# Shaping an antibody against an Acholeplasmataceae cytosolic protein

The surface that the binder covers lies mostly at the start of the target's chain, with a few residues from farther along. It mixes helix, loop and a little strand, and carries aromatic, polar and charged side chains. The target is a cytosolic protein from an Acholeplasmataceae bacterium, or possibly one domain of it, and the binder is an antibody Fv.

Target sequence: MMRFSDYFRNDFETSDNHYLPELRTRYYRCRNEAAMEQVLNVAKAENAKIRDVNDVHNEIFFETPKYSCIATVISPTLTETAVDFKVTTNKLLPMGAGRKIIMRLYEMLNQKLPFKGVGLYK

Starting heavy and light chains: VH: EVHLVESGGALVKPGGSLKLSCAASGFTVSDYVMSWVRQTPDKRLEWVATISTGSGSTYYPDSVKGQFTISRDNAKNTLYLQMSSLKSEDTAMYYCSINDHGIGNYWGQGTSVTVSS VL: DVLMTQTPLSLPVSLGDQASISCKSSQSLVDDDGNIILEWYLQKPGQSPKLLVYKVSTRESGVPDRFSGSGSGTDFTLKISRVEAEDLGTYYCFQLKNGRPAFGGGTKLEIK

Backbone model:
């Protein structure tokens, strides 16, 4: 359950130890390149503009009129890949909209990649 | 232990300005969402400002937007409320509070502002 | 805008009585996730307000179990099963819907 204070945030990000289970880092049984490709497909499904693909840091920056997102795609092993999101909204009072955006992005990834688990490296 | 002490309340004339302070101990002000809530002489409570964690997005009701500014100084561990163009309806006891699972999980004792000619 | 109407304005009781305080909103307080932000505060004379209940029915740490919150949609109630002298003061409800926080007008709990 979101804390009262989260209703006043424009920034939400995922992590292995996030107190909200739905915002914990998700891991997939795939190579890095496959996860990168599906993140781009998720951004296209969101009608987002891809602003940058940074191969050095394995980041994809995309944005819509309602939010911006940095996706980080890191592979602890050759066949295990983590995807993290940082979402920024620009609303006067956001009511925690970034949480729902991340949940939607992950739900699309789960349909496109073989899901392994959440929060595996706490 | 968490402790909040408001100060800076005064008698001011209409149109005047005043800056309230909320000195914090037992926590770091930038780690928490914090608010100012005022209590008018008729004992009604009214939320007037909130500042979020980190870089500090700010939020205000329409009644004081453009009139009040919430800010903090992390070096002094202190929350502020800058008030301008004060009117008689701004007369109130002003409380600062920490927001975790409510608008006021911890409150200070308040500081009194009176706007009168 | 969400209007909060709190009744009664004054509630005279004898110690040991059950007390019931009502807070009604002009619109449903249910958010997009099915959650409700509805809180109860007690302000004793000469003190700042104190959180009693949040999320309709969850007691804050240290609040006695004689306090119970309930309700849904637009109608909310705080009950005190056996009023003690330390419970006297003014009770306020609080809501956050569509980013427009508001307190109720208050209910003074006082001795007959």
């Amino acid at each position: 359950m979101m804390r009262f204070s989260d209703y006043f945030r424009n920034d939400f990000e995922t992590s292995d130890n996030h107190y909200l289970p739905e915002l914990r880092t998700r891991y997939y049984r795939c190579r890095n390149e496959a996860a990168m490709e599906q993140v781009l497909n998720v951004a296209k499904a969101e009608n987002a503009k891809i602003r940058d693909v940074n191969d050095v840091h394995n980041e994809i920056f995309f944005e819509t009129p309602k939010y911006s997102c940095i996706a980080t795609v890191i592979s602890p092993t050759l066949t295990e890949t983590a995807v993290d999101f940082k979402v920024t909204t620009n609303k006067l009072l956001p009511m925690g909209a970034g949480r729902k955006i991340i949940m939607r992005l992950y739900e699309m990834l789960n349909q496109k990649l073989p899901f392994k688990g959440v929060g595996l490296y706490k | 232990e968490v402790h909040l002490v408001e100060s800076g309340g005064a008698l001011v004339k209409p149109g005047g300005s005043l800056k309230l302070s909320c000195a914090a101990s037992g926590f770091t002000v930038s780690d928490y969402v914090m608010s100012w809530v005022r209590q008018t002489p008729d004992k009604r409570l009214e939320w007037v400002a909130t500042i979020s964690t980190g870089s500090g997005s700010t939020y205000y009701p329409d009644s004081v937007k453009g009139q009040f500014t919430i800010s903090r100084d992390n070096a002094k561990n202190t929350l502020y409320l800058q008030m301008s163009s004060l009117k008689s309806e701004d007369t109130a006891m002003y409380y600062c509070s920490i927001n975790d699972h409510g608008i006021g999980n911890y409150w200070g004792q308040g500081t009194s502002v009176t706007v009168s000619s | 805008d969400v209007l909060m109407t709190q009744t009664p304005l004054s509630l005279p009781v004898s110690l040991g009585d059950q007390a019931s305080i009502s807070c009604k909103s002009s619109q449903s307080l249910v958010d997009d996730d099915g959650n409700i932000i509805l809180e109860w505060y007690l302000q004793k004379p000469g003190q700042s307000p104190k959180l009693l209940v949040y999320k309709v029915s969850t007691r804050e740490s240290g609040v006695p179990d004689r306090f119970s919150g309930s309700g849904s949609g637009t109608d909310f109630t705080l009950k005190i099963s056996r009023v003690e002298a330390e419970d006297l003061g003014t009770y306020y409800c609080f809501q956050l819907k569509n980013g427009r926080p508001a307190f109720g007008g208050g209910t003074k709990l006082e001795i007959k």

All structures and binding effects here are computed, and none is measured. Numbering runs sequentially along each chain, without a standard antibody scheme. Binder residues are marked heavy or light, and unmarked residues belong to the target. Each variant is built on the best design so far, called the baseline, and compared with it.

## 1. What does heavy Ser57Leu + heavy Ile103Tyr do?

Predicted affinity falls. The changes put a greasy side chain in CDR-H2 and an aromatic ring in CDR-H3. Neither the starting design nor this variant can be placed reliably on the target, so contacts cannot explain the drop. The starting design remains the baseline.

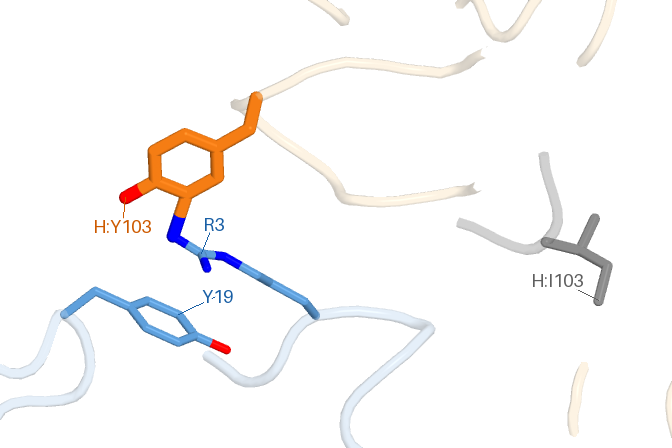
Heavy Ile103Tyr near target Arg3 and Tyr19, with the old binder laid onto the new pose, the old side chain in gray, the new one in orange and target residues in blue. Each close-up shows one of several predicted models, with close polar atoms joined by dashes; only those that persist from model to model count as bonds in the text.

## 2. How does heavy Asp100Tyr + heavy Gly102Leu fare?

This pair is predicted to impair binding. CDR-H3 gives up a negative charge and a flexible glycine for two bulky side chains. Either loss could matter, but the binding position is still too uncertain to tell. Neither change is kept.

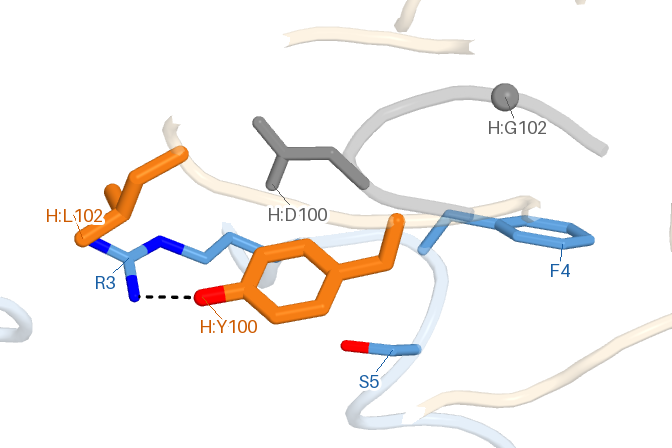
Heavy Asp100Tyr + heavy Gly102Leu, shown with target Arg3, Phe4 and Ser5.

## 3. What follows from heavy Tyr59Asp + light Phe94Pro?

Predicted affinity falls again. Aromatic rings disappear from CDR-H2 and CDR-L3, replaced by a charge and by a proline that restricts the backbone. With no dependable model of the complex before or after, the cause stays open, and the baseline stands.

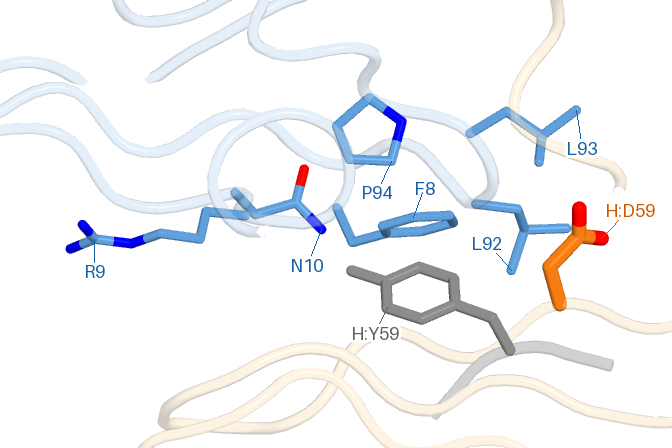
Heavy Tyr59Asp beside target Phe8, Arg9, Asn10 and Leu92.

## 4. What does light Phe94Met do alone?

Predicted affinity rises sharply. The binder now takes up a well-defined position, with light Met94 of CDR-L3 resting against Phe4. Methionine is hydrophobic and flexible, which plausibly suits an aromatic neighbour, although this contact does not explain why phenylalanine fares so much worse in the starting design. The variant becomes the baseline.

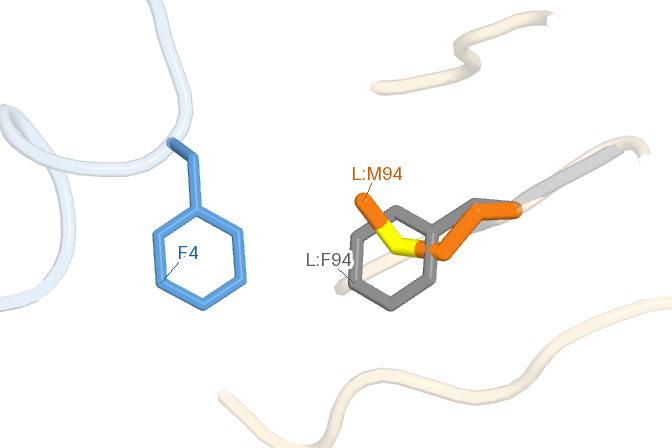
Light Phe94Met and target Phe4, with the old binder laid onto the new pose.

## 5. What comes of heavy Asp100Thr + light Asp31Glu?

The pair is predicted to impair binding severely. In the baseline, heavy Asp100 just brushes Arg3, Ser5 and Arg9, and light Asp31 in CDR-L1 grazes Tyr7. The variant has no reliable placement at all. Removing a negative charge near two arginines may be costly, but the longer acid at light 31 could also be responsible. Both aspartates stay.

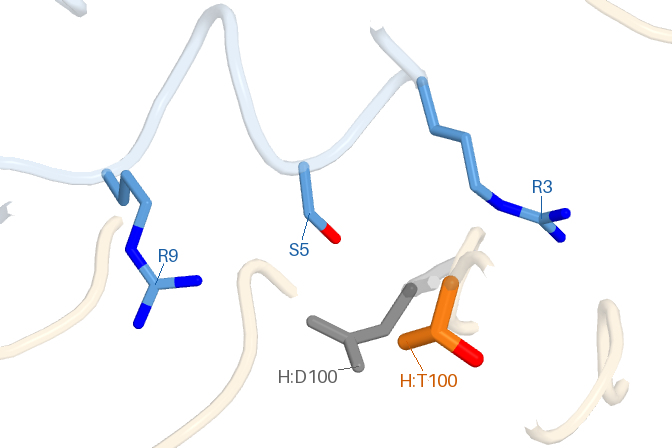
Heavy Asp100Thr with target Arg3, Ser5 and Arg9, the variant laid onto the earlier design's pose.

## 6. Where does light Asp32Glu + light Lys55Gly lead?

It is predicted to improve binding. Light 32 only skims Lys100 with either acid, while light 55 in CDR-L2 goes from lying against Met1 to scarcely reaching it. The new contacts appear elsewhere: heavy Thr53 hydrogen-bonds to the Asn10 backbone, and heavy Ser57 settles against Met95.

Dropping a lysine may help on a positively charged surface, or may let the binder shift slightly. The two changes cannot be separated, and both enter the baseline.

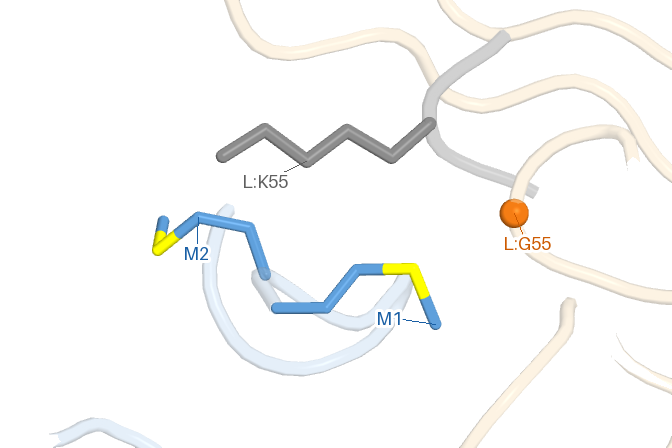
Light Lys55Gly next to target Met1 and Met2.

## 7. How does heavy His101Leu + heavy Gly102Leu compare?

Predicted affinity falls steeply. Heavy His101 lies against Arg3, hydrogen-bonds to it, and makes a backbone hydrogen bond with Phe4. Leucine keeps the packing and reaches Tyr19, but makes neither bond. Heavy 102 loses its faint contact with Phe4.

Heavy Asp100 gains hydrogen bonds to Arg3 and Ser5, and light Asp33 meets Arg99, but light Asp31 loses its bond to Tyr7 and heavy Ser57 leaves Met95. Greasy side chains seem a poor exchange for this loop's polar contacts, so the baseline holds.

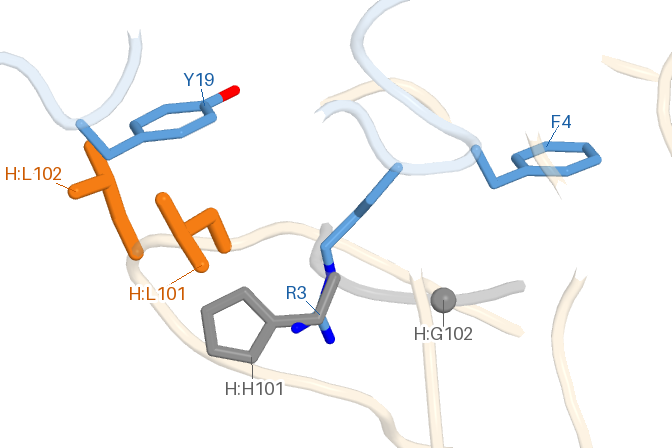
Heavy His101Leu + heavy Gly102Leu among target Arg3, Phe4 and Tyr19.

## 8. What about heavy Ser57Gly + heavy Gly102Glu + heavy Asn105Val + light Met94Phe?

Together they raise predicted affinity. Heavy 57 gives up its hydrogen bond to Asn10 and its packing with Met95, and now only grazes Lys91 and Met95. Heavy Glu102 has no lasting contact, and heavy Val105 just reaches Arg3. Light Phe94 sits against Phe4 as methionine does, so either hydrophobic residue can serve here.

Elsewhere, heavy Thr53 gains a hydrogen bond to Asn10 as heavy Ser52 loses one, heavy Asp100 bonds to Ser5, and light Glu39 forms a salt bridge with Arg3. The benefit may come from this resettling, but no single change can be credited. All four are carried forward.

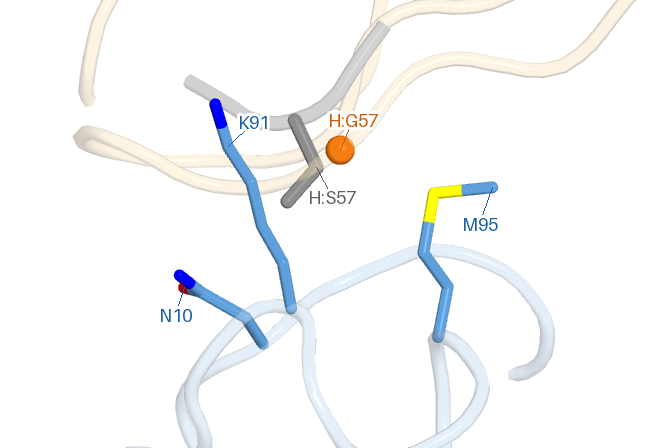
Heavy Ser57Gly with target Asn10, Lys91 and Met95.

## 9. What is the effect of heavy Thr50Trp + heavy Tyr59Val?

Binding is predicted to be much weaker. Heavy 50 presses against Phe8 as either residue, but heavy Tyr59 covers Phe8 and Met95, whereas valine merely brushes Leu92. Heavy Ser52 also loses Met95 and its bond to the Asn10 backbone, and heavy Thr53 loses Arg9. The tryptophan may crowd CDR-H2, or valine may be too short to cover the hydrophobic patch. Both are discarded.

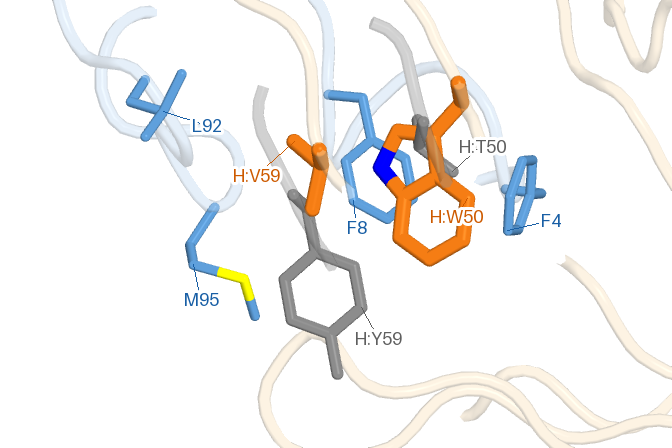
Heavy Thr50Trp + heavy Tyr59Val around target Phe4, Phe8, Leu92 and Met95.

## 10. What happens with heavy Ser52Arg + heavy Gly56Asn + heavy Asp100Glu + light Asn35Gln?

Predicted affinity falls a long way. Heavy Ser52 hydrogen-bonds to the backbone of Phe8 and Asn10 and nestles against Met95. Arginine instead leans on Phe8 and bonds to the backbone of Lys91 and Leu92. Heavy 56 loses its slight contact with Asn10 and Lys91, and light 35 moves from Met2 to Arg99. Heavy Glu100 preserves the Ser5 bond and the Arg9 salt bridge.

Heavy Tyr59 and light Asp33 gain contacts, but heavy Val33 and heavy Thr53 lose their packing with Arg9, and the latter's backbone bond to Asn10 goes too. The long arginine may displace CDR-H2, showing how new contacts can cost existing ones. The baseline is unchanged.

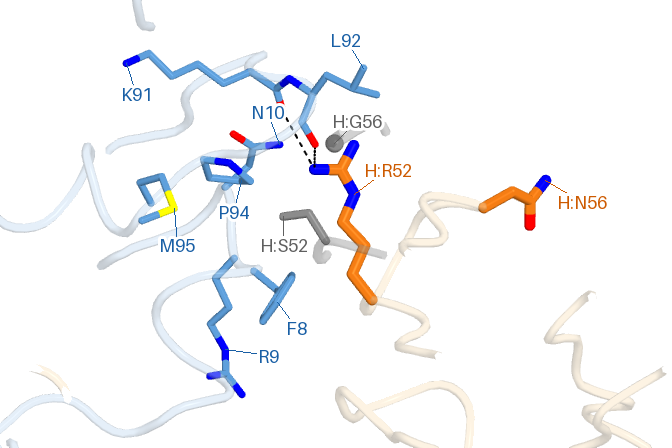
Heavy Ser52Arg + heavy Gly56Asn with target Phe8, Arg9, Asn10, Lys91, Leu92 and Met95.

## 11. How does heavy Ser52Phe + heavy Gly56Pro + light Tyr54Asn + light Leu96Arg turn out?

A large loss of binding is predicted, and the complex can no longer be modelled with confidence. Phenylalanine cannot make the side-chain hydrogen bonds of heavy Ser52, and proline constrains the loop near Asn10 and Lys91. Light Tyr54, a framework residue, normally rests on Met1 and Arg3. Light Leu96 fits against Phe4, Tyr7 and Phe8, where a charge is probably unwelcome. Any of these could contribute, and none is kept.

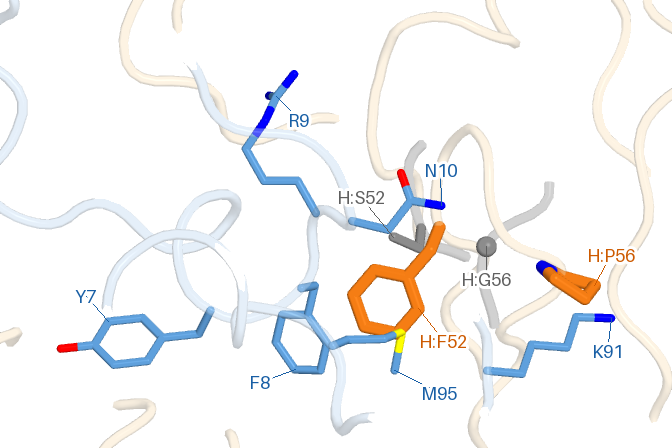
Heavy Ser52Phe + heavy Gly56Pro near target Phe8, Asn10, Lys91 and Met95, the variant laid onto the earlier design's pose.

## 12. What does heavy Ser55Gln + light Thr58Met bring?

Predicted affinity is about the same. Heavy 55 only skims Asn10 and Lys91 with either side chain. Light Met58 makes fuller contact with Met1 than threonine does, with no evident net benefit. Both positions appear to sit at a tolerant edge of the interface, and the baseline stays.

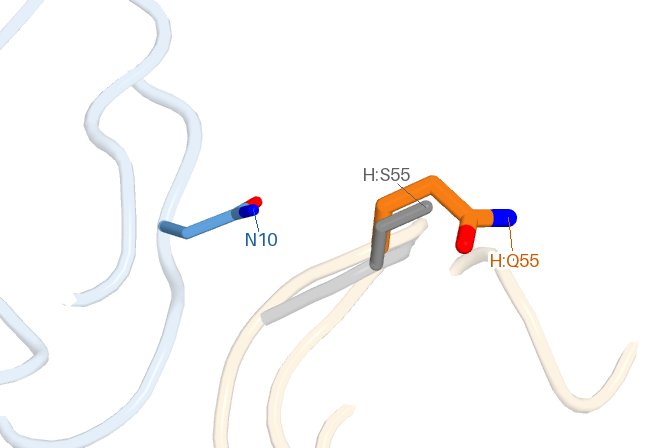
Heavy Ser55Gln beside target Asn10.

## 13. What results from heavy Ser35Arg + heavy Thr50Arg + heavy Gly56Phe + light Phe94Arg?

The set is predicted to impair binding greatly, leaving no dependable placement. In the baseline, heavy Ser35 grazes Phe4, light Phe94 lies against it, and heavy Thr50 meets Phe8. Three arginines here would probably bury charge against aromatic rings, on an already basic surface. Phenylalanine at heavy 56 also adds bulk near Asn10 and Lys91. The individual effects are unknown, and all four are dropped.

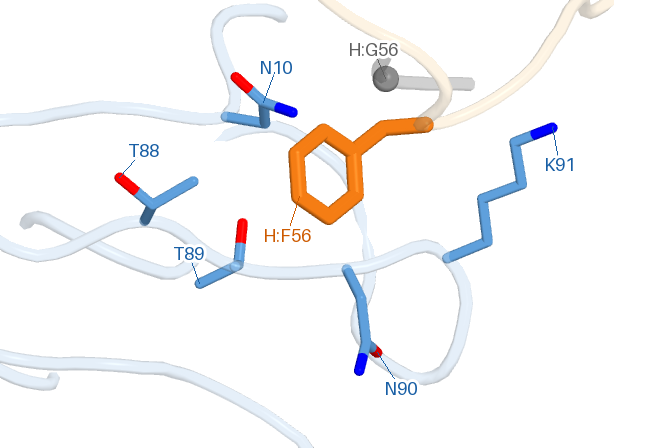
Heavy Gly56Phe near target Asn10, Asn90 and Lys91, the variant laid onto the earlier design's pose.

## 14. What does heavy Val33Ser do alone?

Predicted affinity falls sharply. Heavy Val33 in CDR-H1 fits against Phe4, Ser5, Phe8 and Arg9, while serine keeps only Phe8. Heavy Asp100 moves closer against Ser5, but heavy Ser52 loses its bonds to the Phe8 and Asn10 backbone, and heavy Thr53 loses its backbone bond to Asn10. The branched, nonpolar valine likely both fills this space and keeps CDR-H2 aligned. It is retained.

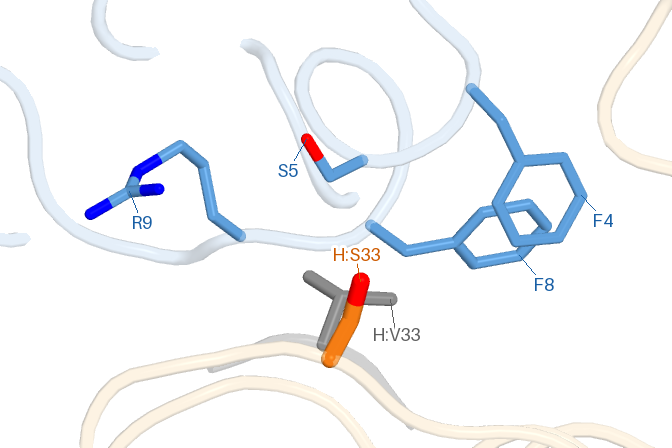
Heavy Val33Ser with target Phe4, Ser5, Phe8 and Arg9.

## The best design

Variant 8 is the best overall, with a confidently modelled interface and far higher predicted affinity than the start. It carries heavy Ser57Gly + heavy Gly102Glu + heavy Asn105Val + light Asp32Glu + light Lys55Gly. Light 94 is back to phenylalanine.

Final sequences: VH: EVHLVESGGALVKPGGSLKLSCAASGFTVSDYVMSWVRQTPDKRLEWVATISTGSGGTYYPDSVKGQFTISRDNAKNTLYLQMSSLKSEDTAMYYCSINDHEIGVYWGQGTSVTVSS VL: DVLMTQTPLSLPVSLGDQASISCKSSQSLVDEDGNIILEWYLQKPGQSPKLLVYGVSTRESGVPDRFSGSGSGTDFTLKISRVEAEDLGTYYCFQLKNGRPAFGGGTKLEIK

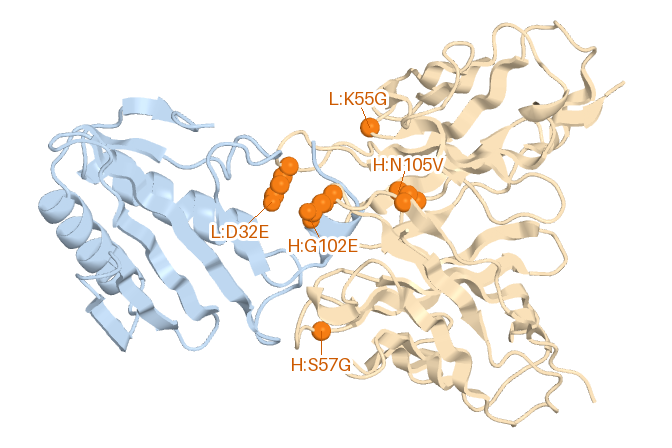
The whole final complex, with the target in pale blue, the binder in pale orange and side chains that differ from the start as orange spheres.

## What this target wants from a binder

The predictions favor close, uncharged packing around Phe4, Tyr7 and Phe8. Heavy Val33 has the most direct support, and is joined by heavy Thr50, heavy Tyr59, light Leu96, light Pro101 and phenylalanine or methionine at light 94. Light Ile37 and light Tyr54 extend the packing to Arg3.

Around this core they favor small hydrogen-bonding residues: heavy Ser52 and heavy Thr53 at Asn10, and heavy Asn99 at Arg3 and Ser5. Heavy His101 bonds to Tyr19, and light Asp31 to Tyr7. Acids meet the positive charges, with heavy Asp100 at Arg9, light Glu39 at Arg3, light Glu32 at Lys100, and light Asp33 at Arg99 and Lys100.

The predictions argue against serine at heavy 33. On the weaker evidence of combined changes, they also disfavor arginine against the aromatic patch, larger residues at heavy 50, 52 and 56, a small one at heavy 59, and neutral replacements for heavy Asp100 or leucine for heavy His101.